Antibody substitutions against HolC

Our target is the putative DNA polymerase III chi subunit HolC from Betaproteobacteria.

Target sequence: MSEVVFHTGIAEPLGFACRMLRKAYRQGARVVVTAPASTLVALDRALWTFDERDFVPHLRVSAANAGTAQAARTPIWLVDGEPPADAPDILLNLGGEVPASAARFSRVIEIVGDTPDEAGAARERWRTWKAHGMVPTHHSAAKN

Starting Fv, numbered sequentially along each chain: VH: QVQLLESGAELARPGASVKLSCKASGYTFAFTLNQWVRQRPGQGLEWIGAIAAHSDKTRYSQKFKGKATLTADTSSSTASMQLSSLASEDSAVYYCARSHREEKYWGQGTSVTVSS VL: DIQMTQSPSSLSASLGGKVTITCKANQDIDDYLAWYQHKPGKGPRLLIYYADNKDSGISSRFSGSGSGRDYSFSISNLEPEDAATYYCLQSHSGPSTFGGGTKLEIK

Structure prediction before any mutation:
Amino acid sequence: MSEVVFHTGIAEPLGFACRMLRKAYRQGARVVVTAPASTLVALDRALWTFDERDFVPHLRVSAANAGTAQAARTPIWLVDGEPPADAPDILLNLGGEVPASAARFSRVIEIVGDTPDEAGAARERWRTWKAHGMVPTHHSAAKN
Amino acid sequence: QVQLLESGAELARPGASVKLSCKASGYTFAFTLNQWVRQRPGQGLEWIGAIAAHSDKTRYSQKFKGKATLTADTSSSTASMQLSSLASEDSAVYYCARSHREEKYWGQGTSVTVSS
Amino acid sequence: DIQMTQSPSSLSASLGGKVTITCKANQDIDDYLAWYQHKPGKGPRLLIYYADNKDSGISSRFSGSGSGRDYSFSISNLEPEDAATYYCLQSHSGPSTFGGGTKLEIK
């Protein structure tokens, strides 16, 4: 019963991701974020201060720190590449590749920007999620 | 209710170190962002650095790298800043701030005076 | 560190008037900009965050605008309590940076 929700045509993907992660954190959820390395650097910066009054607890996690107490207590993980085995089971993908462990996630959120290249790459990921037995659905930012 | 209590005024000699603290009473500290700002006499506000309590990750203004060291102690709900190798230009009022659930709290300011 | 150029450095204005203060960043900061009020003997007070959102309890007389590198802050219908120094603060990348400040006097 695992679903993948694609949010497409997003004009400001980093801002959109920050707001979704804040909501998830406020609801007590734990989330792993996958993205290209440069996007993770930008997201890490944005999560510190995207709202002057708030802070979304997050940690860049790799094999080197995955088993630590800091990682275990941190609700939002930022991962370059394959999520560790102890990563949260909710995935937010911000333009990264579909993980090899795709089927283990109980919920997947795909954030897709508003360029043709991003849309094309997202259609390829859609097929890959389906191939793993997930159920992709679509939410469009109709007017941007 | 979150209350930020900054440590008291400091008088120090050049070359010494001081440690300023910013303590919250009665509330969860682990998921806060703790920031430090100063104002020298007759000058504007300067951003020094920040520490995320859950991870001990820090960010520093380039000017304050090597000058300021930020720490966070979740068991006592205390954020601390150590200022090292003090000089007269470090005489200032130092403010702490803490961000928590759409609220940002500021301390009252701690005066540091460096004199021979 | 991102540089913020704030103008003017001081202002004098009449009660009931309007003032506008500007900040320019040396790179795009994507609306990650706040405006602070600071009075002697008190901690800074957040007025505006994310370029144009007022903090809780802040009067509608305060407003922010701008995008990219160029941001503005305005106070309308000036009151005596508005006499203070105002600062922009960017929090886009790396360490945050204050503008140089604007001292507002009410005559």
């Amino acid at each position: 019963m695992s679903e993948v929700v694609f949010h497409t045509g997003i004009a400001e993907p980093l801002g959109f991701a920050c707001r979704m992660l804040r909501k998830a954190y406020r609801q007590g959820a734990r989330v792993v974020v996958t993205a290209p390395a440069s996007t993770l650097v930008a997201l890490d910066r944005a999560l510190w201060t995207f709202d002057e009054r708030d802070f979304v607890p997050h940690l860049r996690v790799s094999a080197a720190n995955a088993g630590t107490a800091q990682a275990a207590r941190t609700p939002i993980w930022l991962v370059d590449g394959e999520p560790p085995a102890d990563a949260p089971d909710i995935l937010l993908n911000l333009g990264g590749e579909v993980p090899a462990s795709a089927a283990r996630f109980s919920r997947v959120i795909e954030i897709v920007g508003d360029t043709p290249d991003e849309a094309g790459a997202a259609r390829e990921r859609w097929r890959t999620w389906k191939a793993h037995g997930m159920v992709p659905t679509h939410h469009s930012a109709a007017k941007n | 209710q979150v209350q930020l209590l900054e440590s008291g005024a400091e008088l120090a000699r050049p070359g010494a170190s001081v440690k300023l603290s910013c303590k919250a009473s009665g509330y969860t500290f682990a998921f806060t962002l703790n920031q430090w700002v100063r104002q020298r006499p007759g000058q504007g506000l300067e951003w020094i650095g920040a520490i995320a309590a859950h991870s001990d990750k820090t960010r520093y203004s380039q000017k304050f790298k090597g000058k300021a060291t930020l720490t966070a102690d979740t068991s006592s709900s205390t954020a601390s800043m150590q200022l090292s190798s003090l000089a007269s230009e470090d005489s200032a009022v130092y403010y702490c701030a803490r961000s928590h659930r759409e609220e940002k709290y500021w301390g009252q300011g701690t005066s540091v005076t460096v004199s021979s | 560190d991102i540089q913020m150029t704030q103008s003017p450095s001081s202002l004098s204005a009449s009660l009931g008037g309007k003032v506008t203060i500007t900040c320019k960043a040396n790179q795009d900061i994507d609306d990650y900009l706040a405006w602070y009020q600071h009075k002697p003997g008190k901690g800074p007070r957040l007025l505006i965050y994310y370029a144009d959102n007022k903090d809780s309890g802040i009067s509608s007389r305060f407003s922010g605008s701008g995008s990219g590198r160029d941001y503005s802050f305005s106070i309308s219908n000036l009151e005596p309590e508005d006499a203070a120094t105002y600062y922009c603060l960017q929090s886009h990348s790396g360490p945050s940076t204050f503008g140089g400040g604007t001292k507002l006097e009410i005559k």

Every structure and every verdict on binding here comes from computation, not experiment.

1. We begin with alanine in place of VH Lys104, a CDR-H3 residue that forms a salt bridge with target Glu52. Predicted binding is far down against the reference, our starting design. No reliable pose emerges, probably because Glu52 needs that positive partner.

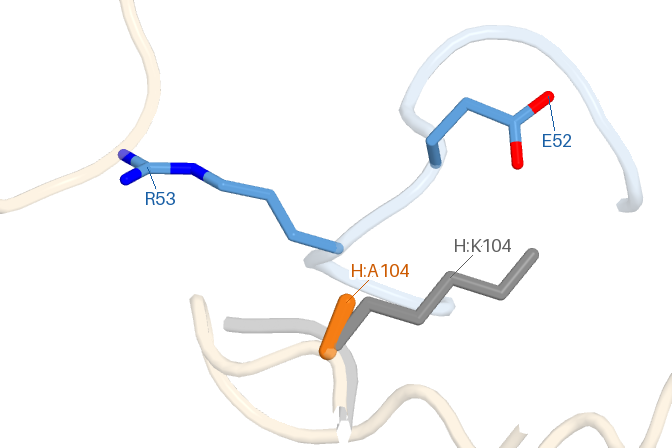
Alanine in place of VH Lys104 near target Glu52 and Arg53, with old side chains gray, new ones orange and target residues blue. Here and below, any dashes link polar atoms that lie close in one sampled model; only those that persist from model to model count as bonds in the text.

2. Next come tryptophan in place of VH His54, tyrosine in place of VH Asp56, glutamine in place of VL Tyr32 and asparagine in place of VL Ser91. The original CDR-H2 pair hydrogen-bonds to target His58, Arg73 and Gln70, while the VL pair touches target Phe50 and Thr49. This binder is expected to bind far less tightly. It finds no dependable pose, and we cannot single out a cause.

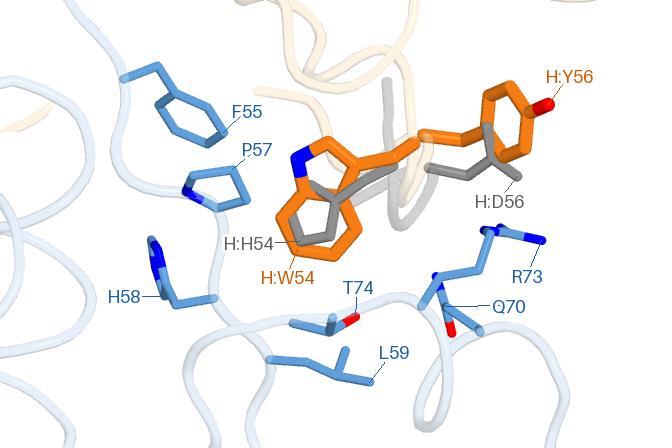
Tryptophan and tyrosine in place of VH His54 and Asp56, near target Pro57, Gln70 and Arg73.

3. Now we try tryptophan in place of VH Ser99, which in CDR-H3 hydrogen-bonds to the backbone of target Glu52 and touches Asp54. The result is a predicted loss. Tryptophan keeps the bond but rests on Glu52 and Arg53 instead, so its bulk may fit this charged loop poorly.

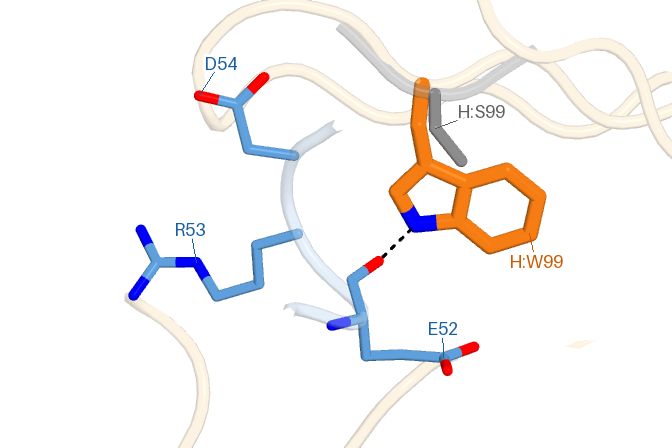
Tryptophan in place of VH Ser99, beside target Glu52, Arg53 and Asp54.

4. Take valine in place of VH Ala30, which makes no lasting contact from CDR-H1, and asparagine in place of VH His54, which lies against target Phe55, Pro57 and Thr74. This is a stronger predicted hit and becomes the reference. Valine reaches target Arg73. Asparagine keeps the hydrogen bonds to His58 and Arg73 and adds one to Thr74, while the VH Ala53 backbone also engages Arg73. Either substitution could account for the gain.

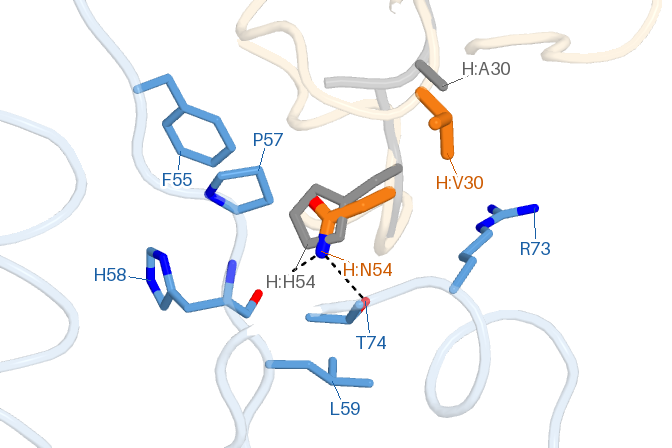
Valine and asparagine in place of VH Ala30 and His54, near target Pro57, Arg73 and Thr74.

5. Here we put isoleucine in place of VH Phe31, phenylalanine in place of both VH Ala52 and Arg59, and leucine in place of VL Ser91. The VH residues cover target Tyr25, Pro57, Trp48 and Phe55, and the serine bonds to target Thr49 and Glu52. Predicted binding falls sharply, with no settled pose. Crowding around Trp48 is one possible reason.

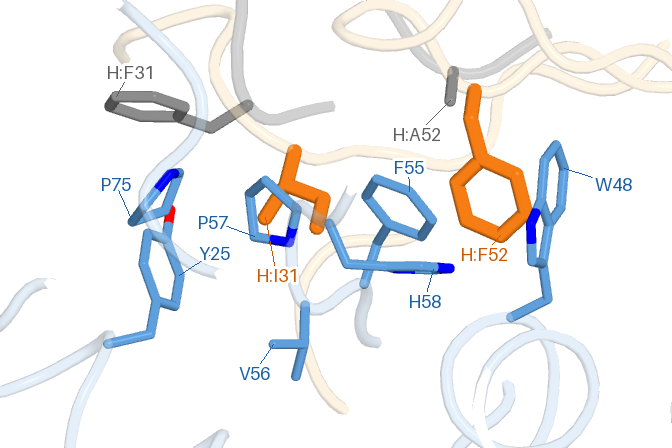
Isoleucine and phenylalanine in place of VH Phe31 and Ala52, overlaid on the earlier pose near target Trp48, Phe55 and Pro57.

6. Consider alanine in place of VH Ser99, beside target Glu52 and Asp54, with arginine in place of VL Ser96, which has no regular contact from CDR-L3. We expect much weaker binding. Arginine pairs with target Asp54, but the pose shifts and hydrogen bonds to Gln70, Arg73 and Arg53 disappear. The new salt bridge may come at the expense of the overall fit.

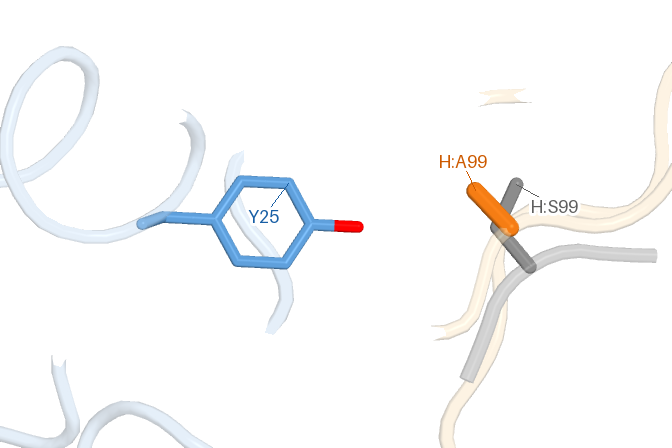
Alanine in place of VH Ser99 near target Tyr25, with the old binder overlaid on the new pose.

7. We examine isoleucine in place of VL Ala34, a CDR-L1 residue touching target Glu52. The prediction is a loss against the reference. Isoleucine still touches Glu52, but VL Tyr36 no longer packs against it, which suggests there is little spare room.

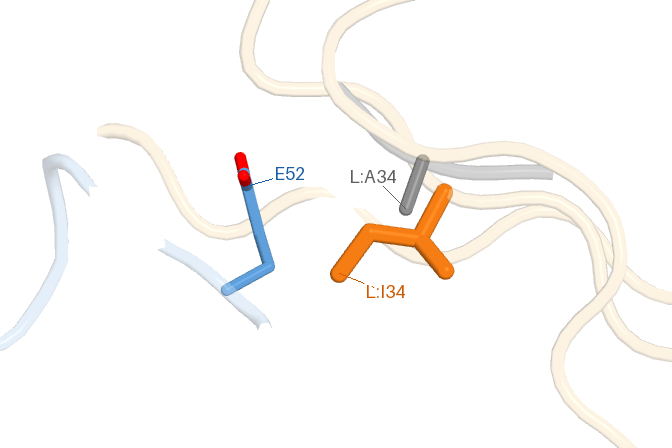
Isoleucine in place of VL Ala34, beside target Glu52.

8. Now glutamate goes in place of VH Ala53, whose backbone bonds to target Arg73. In VL we have leucine in place of Tyr32, lysine in place of Ala34 and aspartate in place of framework Tyr49, residues that touch target Thr49, Phe50, Glu52 and Arg53. This is a far weaker predicted hit. The lysine and aspartate form salt bridges with target Asp51 and Arg53, but the aspartate also sits near Asp51's like charge. The binder shifts and VH Val30 and Phe31 lose their contacts, probably outweighing the new pairs.

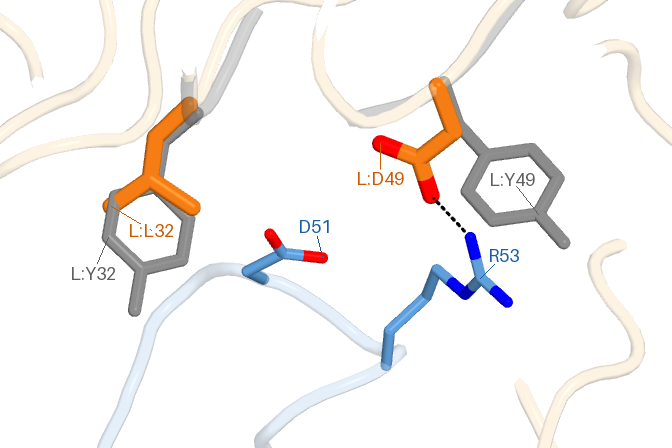
Aspartate and leucine in place of VL Tyr49 and Tyr32, near target Asp51 and Arg53, with the old binder overlaid on the new pose.

9. Next is alanine in place of VH Ser99 alone, removing the hydroxyl beside target Glu52 and Asp54. Predicted binding is up, and this becomes the reference. The bond to Glu52 goes, and alanine nestles against target Arg53 and Asp54. A close fit apparently matters more than that bond, and the loss in design 6 now points to its arginine.

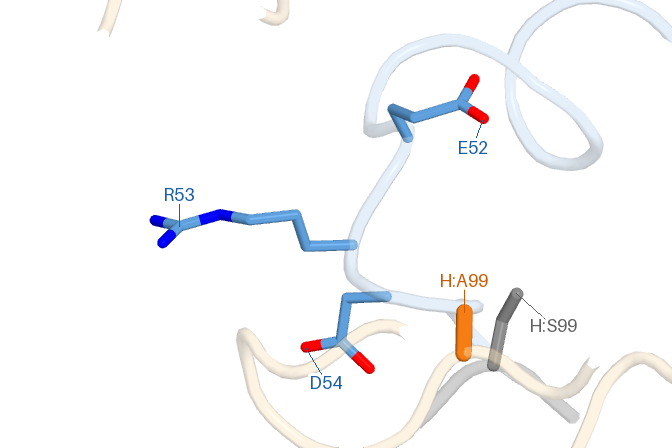
Alanine in place of VH Ser99, beside target Glu52, Arg53 and Asp54.

10. We try leucine in place of VH Ala99 and glutamate in place of VL Tyr49. Both original residues touch target Arg53, and the tyrosine also hydrogen-bonds to it. The binder is expected to bind far less tightly and has no credible pose. Bulk at VH 99 or added negative charge near an acidic loop could be responsible.

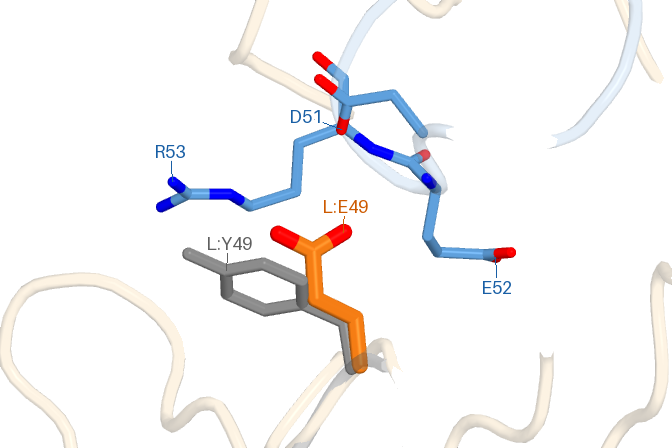
Glutamate in place of VL Tyr49, overlaid on the earlier pose near target Asp51, Glu52 and Arg53.

11. Here is isoleucine in place of VH Phe31, which rests on target Pro57, with asparagine in place of VH Arg101, which contacts target Tyr25 and Asp54. The prediction is parity, so the reference stands. Isoleucine still covers Pro57 and asparagine keeps the backbone bond to Asp54. The lost contacts, including that of VH Val30 with target Arg73, seem to cost little overall.

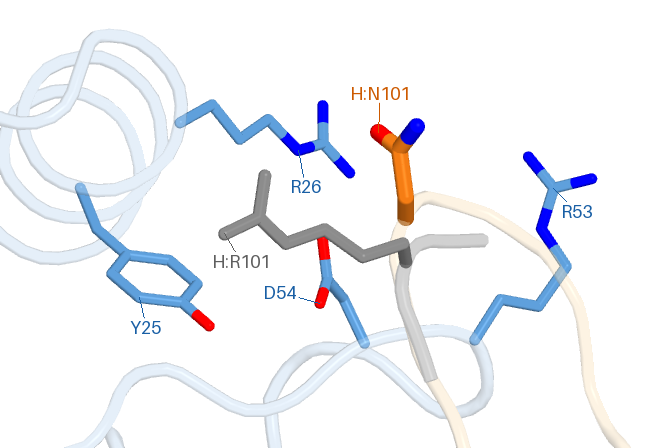
Asparagine in place of VH Arg101, near target Tyr25 and Asp54.

12. Take tyrosine in place of VH Phe31, over target Pro57, and lysine in place of VL Asp55, the CDR-L2 salt-bridge partner of target Arg53. This is a weaker predicted hit. Tyrosine extends to target Tyr25 and Pro75, but lysine finds no partner. The charge reversal is the likelier cause, though it is not tested alone.

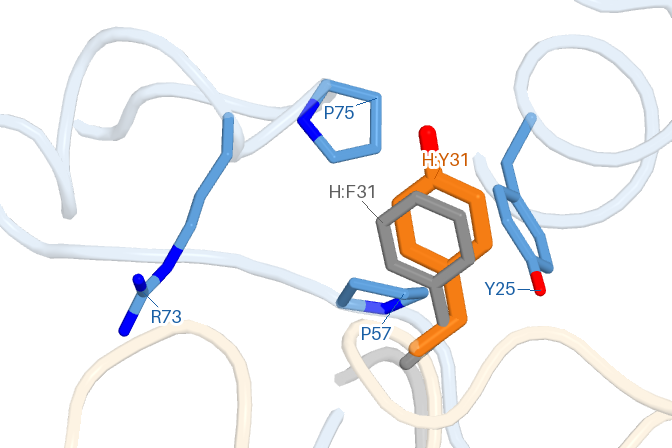
Tyrosine in place of VH Phe31, near target Tyr25, Pro57 and Pro75.

13. Now we put isoleucine in place of both VH Asp56 and Thr58, glycine in place of VH Ala99 and serine in place of VL His92. The aspartate bonds to target Gln70, the alanine touches Arg53 and Asp54, and the other two graze Trp48 and Thr49. Predicted binding drops steeply, and no pose can be trusted. Losing the Gln70 bond or loosening CDR-H3 might contribute.

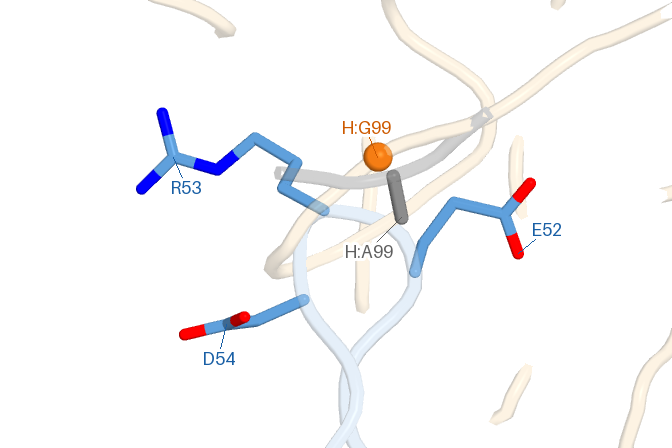
Glycine in place of VH Ala99, overlaid on the earlier pose near target Arg53 and Asp54.

14. Consider threonine in place of VH Ala99 and isoleucine in place of VL Tyr49, both neighbours of target Arg53. We expect less tight binding. Both keep their packing partners, but isoleucine cannot supply the tyrosine's hydrogen bond to Arg53. That, or threonine's extra bulk, may explain the loss.

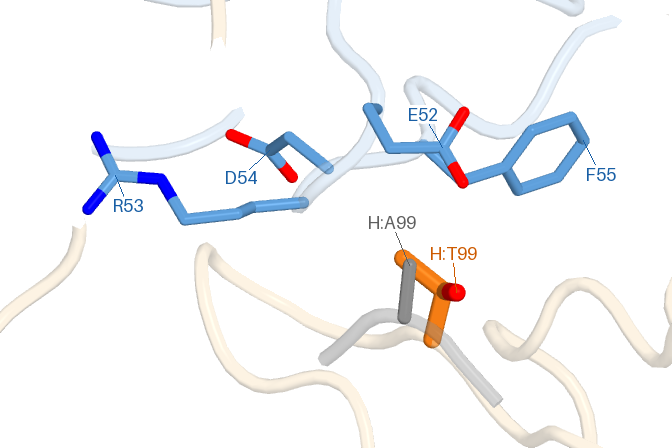
Threonine in place of VH Ala99, beside target Arg53 and Asp54.

15. We examine leucine in place of both VH Phe31 and Ala52, and glycine in place of both VH Leu33 and VL Asp55. The VH residues cover target Pro57, Trp48 and Phe55, and the aspartate pairs with Arg53. The result is a large predicted loss, without a convincing pose. Disturbing a hydrophobic patch and a salt bridge together is plausibly too much.

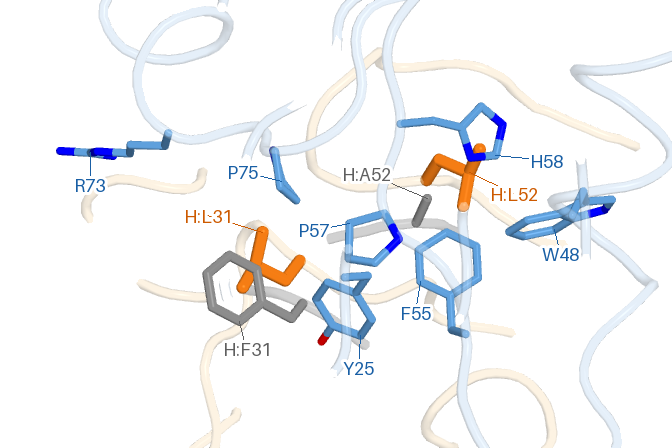
Leucine in place of VH Phe31 and Ala52, near target Trp48, Phe55 and Pro57.

16. Next are methionine in place of VH Phe31, isoleucine in place of VH Ala53, tyrosine in place of VH Glu103 and lysine in place of VL Ala34. The originals contact target Pro57, Arg73, Arg53 and Glu52, respectively. This is a much weaker predicted hit, with its pose unresolved. Enlarging VL Ala34 is a suspect, given design 7.

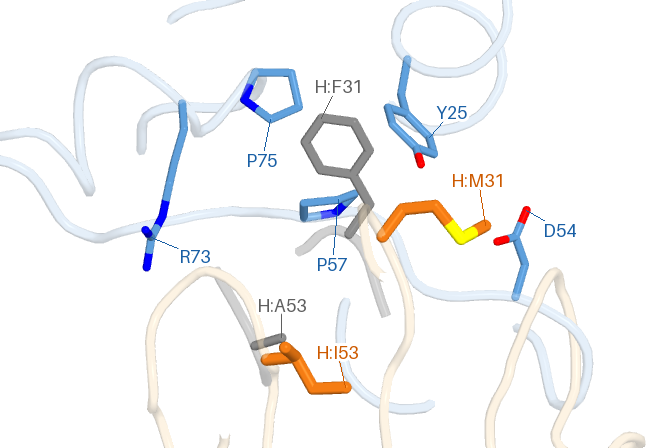
Methionine and isoleucine in place of VH Phe31 and Ala53, overlaid on the earlier pose near target Pro57 and Arg73.

17. We put serine in place of VH Thr32 and glutamine in place of VH His100, which only brush target Phe55 and the Arg53–Asp54 pair, respectively. In CDR-L3, tyrosine goes in place of VL Ser91, a partner of target Thr49 and Glu52, and leucine in place of VL Gly94, which has no stable contact. Predicted binding is up, and all four are kept. Leucine covers target Trp48 and Thr49, tyrosine lies against Glu52, and glutamine's backbone bonds to Arg53. VL Ala34 and Tyr36 stop packing on Glu52. Added hydrophobic cover may help, but no substitution is isolated.

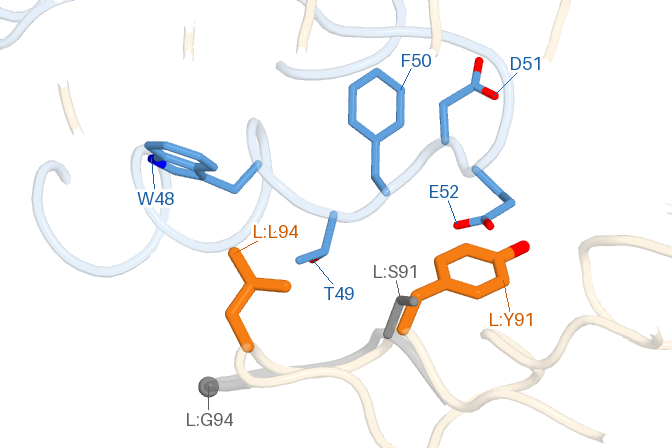
Tyrosine and leucine in place of VL Ser91 and Gly94, near target Trp48, Thr49 and Glu52.

Design 17 is the best overall, with a confidently modelled interface and predicted binding far above the start. It carries VH Val30, Ser32, Asn54, Ala99 and Gln100, and VL Tyr91 and Leu94.

Final sequence: VH: QVQLLESGAELARPGASVKLSCKASGYTFVFSLNQWVRQRPGQGLEWIGAIAANSDKTRYSQKFKGKATLTADTSSSTASMQLSSLASEDSAVYYCARAQREEKYWGQGTSVTVSS VL: DIQMTQSPSSLSASLGGKVTITCKANQDIDDYLAWYQHKPGKGPRLLIYYADNKDSGISSRFSGSGSGRDYSFSISNLEPEDAATYYCLQYHSLPSTFGGGTKLEIK

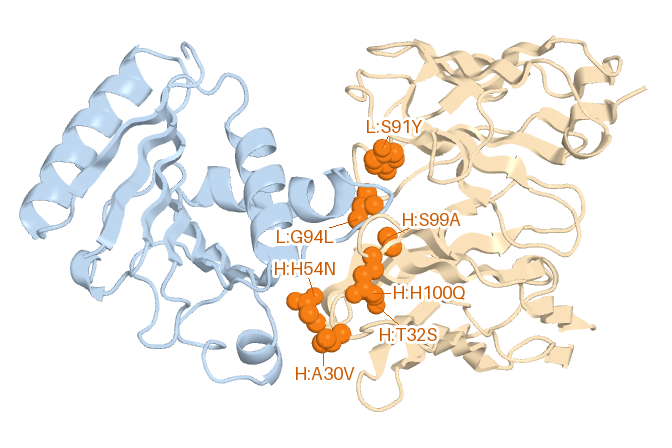
The final complex, with target pale blue, binder pale orange and substituted side chains as orange spheres.

So what does HolC want? The predictions favor charged and polar partners for its Glu52–Asp54 loop. VH Lys104 and VL Tyr36 hold Glu52, while VL Asp55, VL Tyr49 and the CDR-H3 backbone hold Arg53. Nearby, VH Glu102 pairs with target Arg26. Alanine is the preferred fit among the residues tried at VH 99 and VL 34.

They also favor hydrophobic cover: VH Leu33 and Ala52 on target Trp48 and Phe55, VL Leu94 on Trp48, VL Tyr32 on Phe50, and VH Phe31, or possibly isoleucine, on Pro57. Compact polar side chains at VH 54 and 56 suit target His58, Gln70, Arg73 and Thr74.

The predictions argue against removing VH Lys104 or placing bulk at VH 99 or VL 34. With less certainty, because these substitutions come in groups, they also discourage replacing VL Tyr49 or Asp55 and adding salt bridges that displace the pose.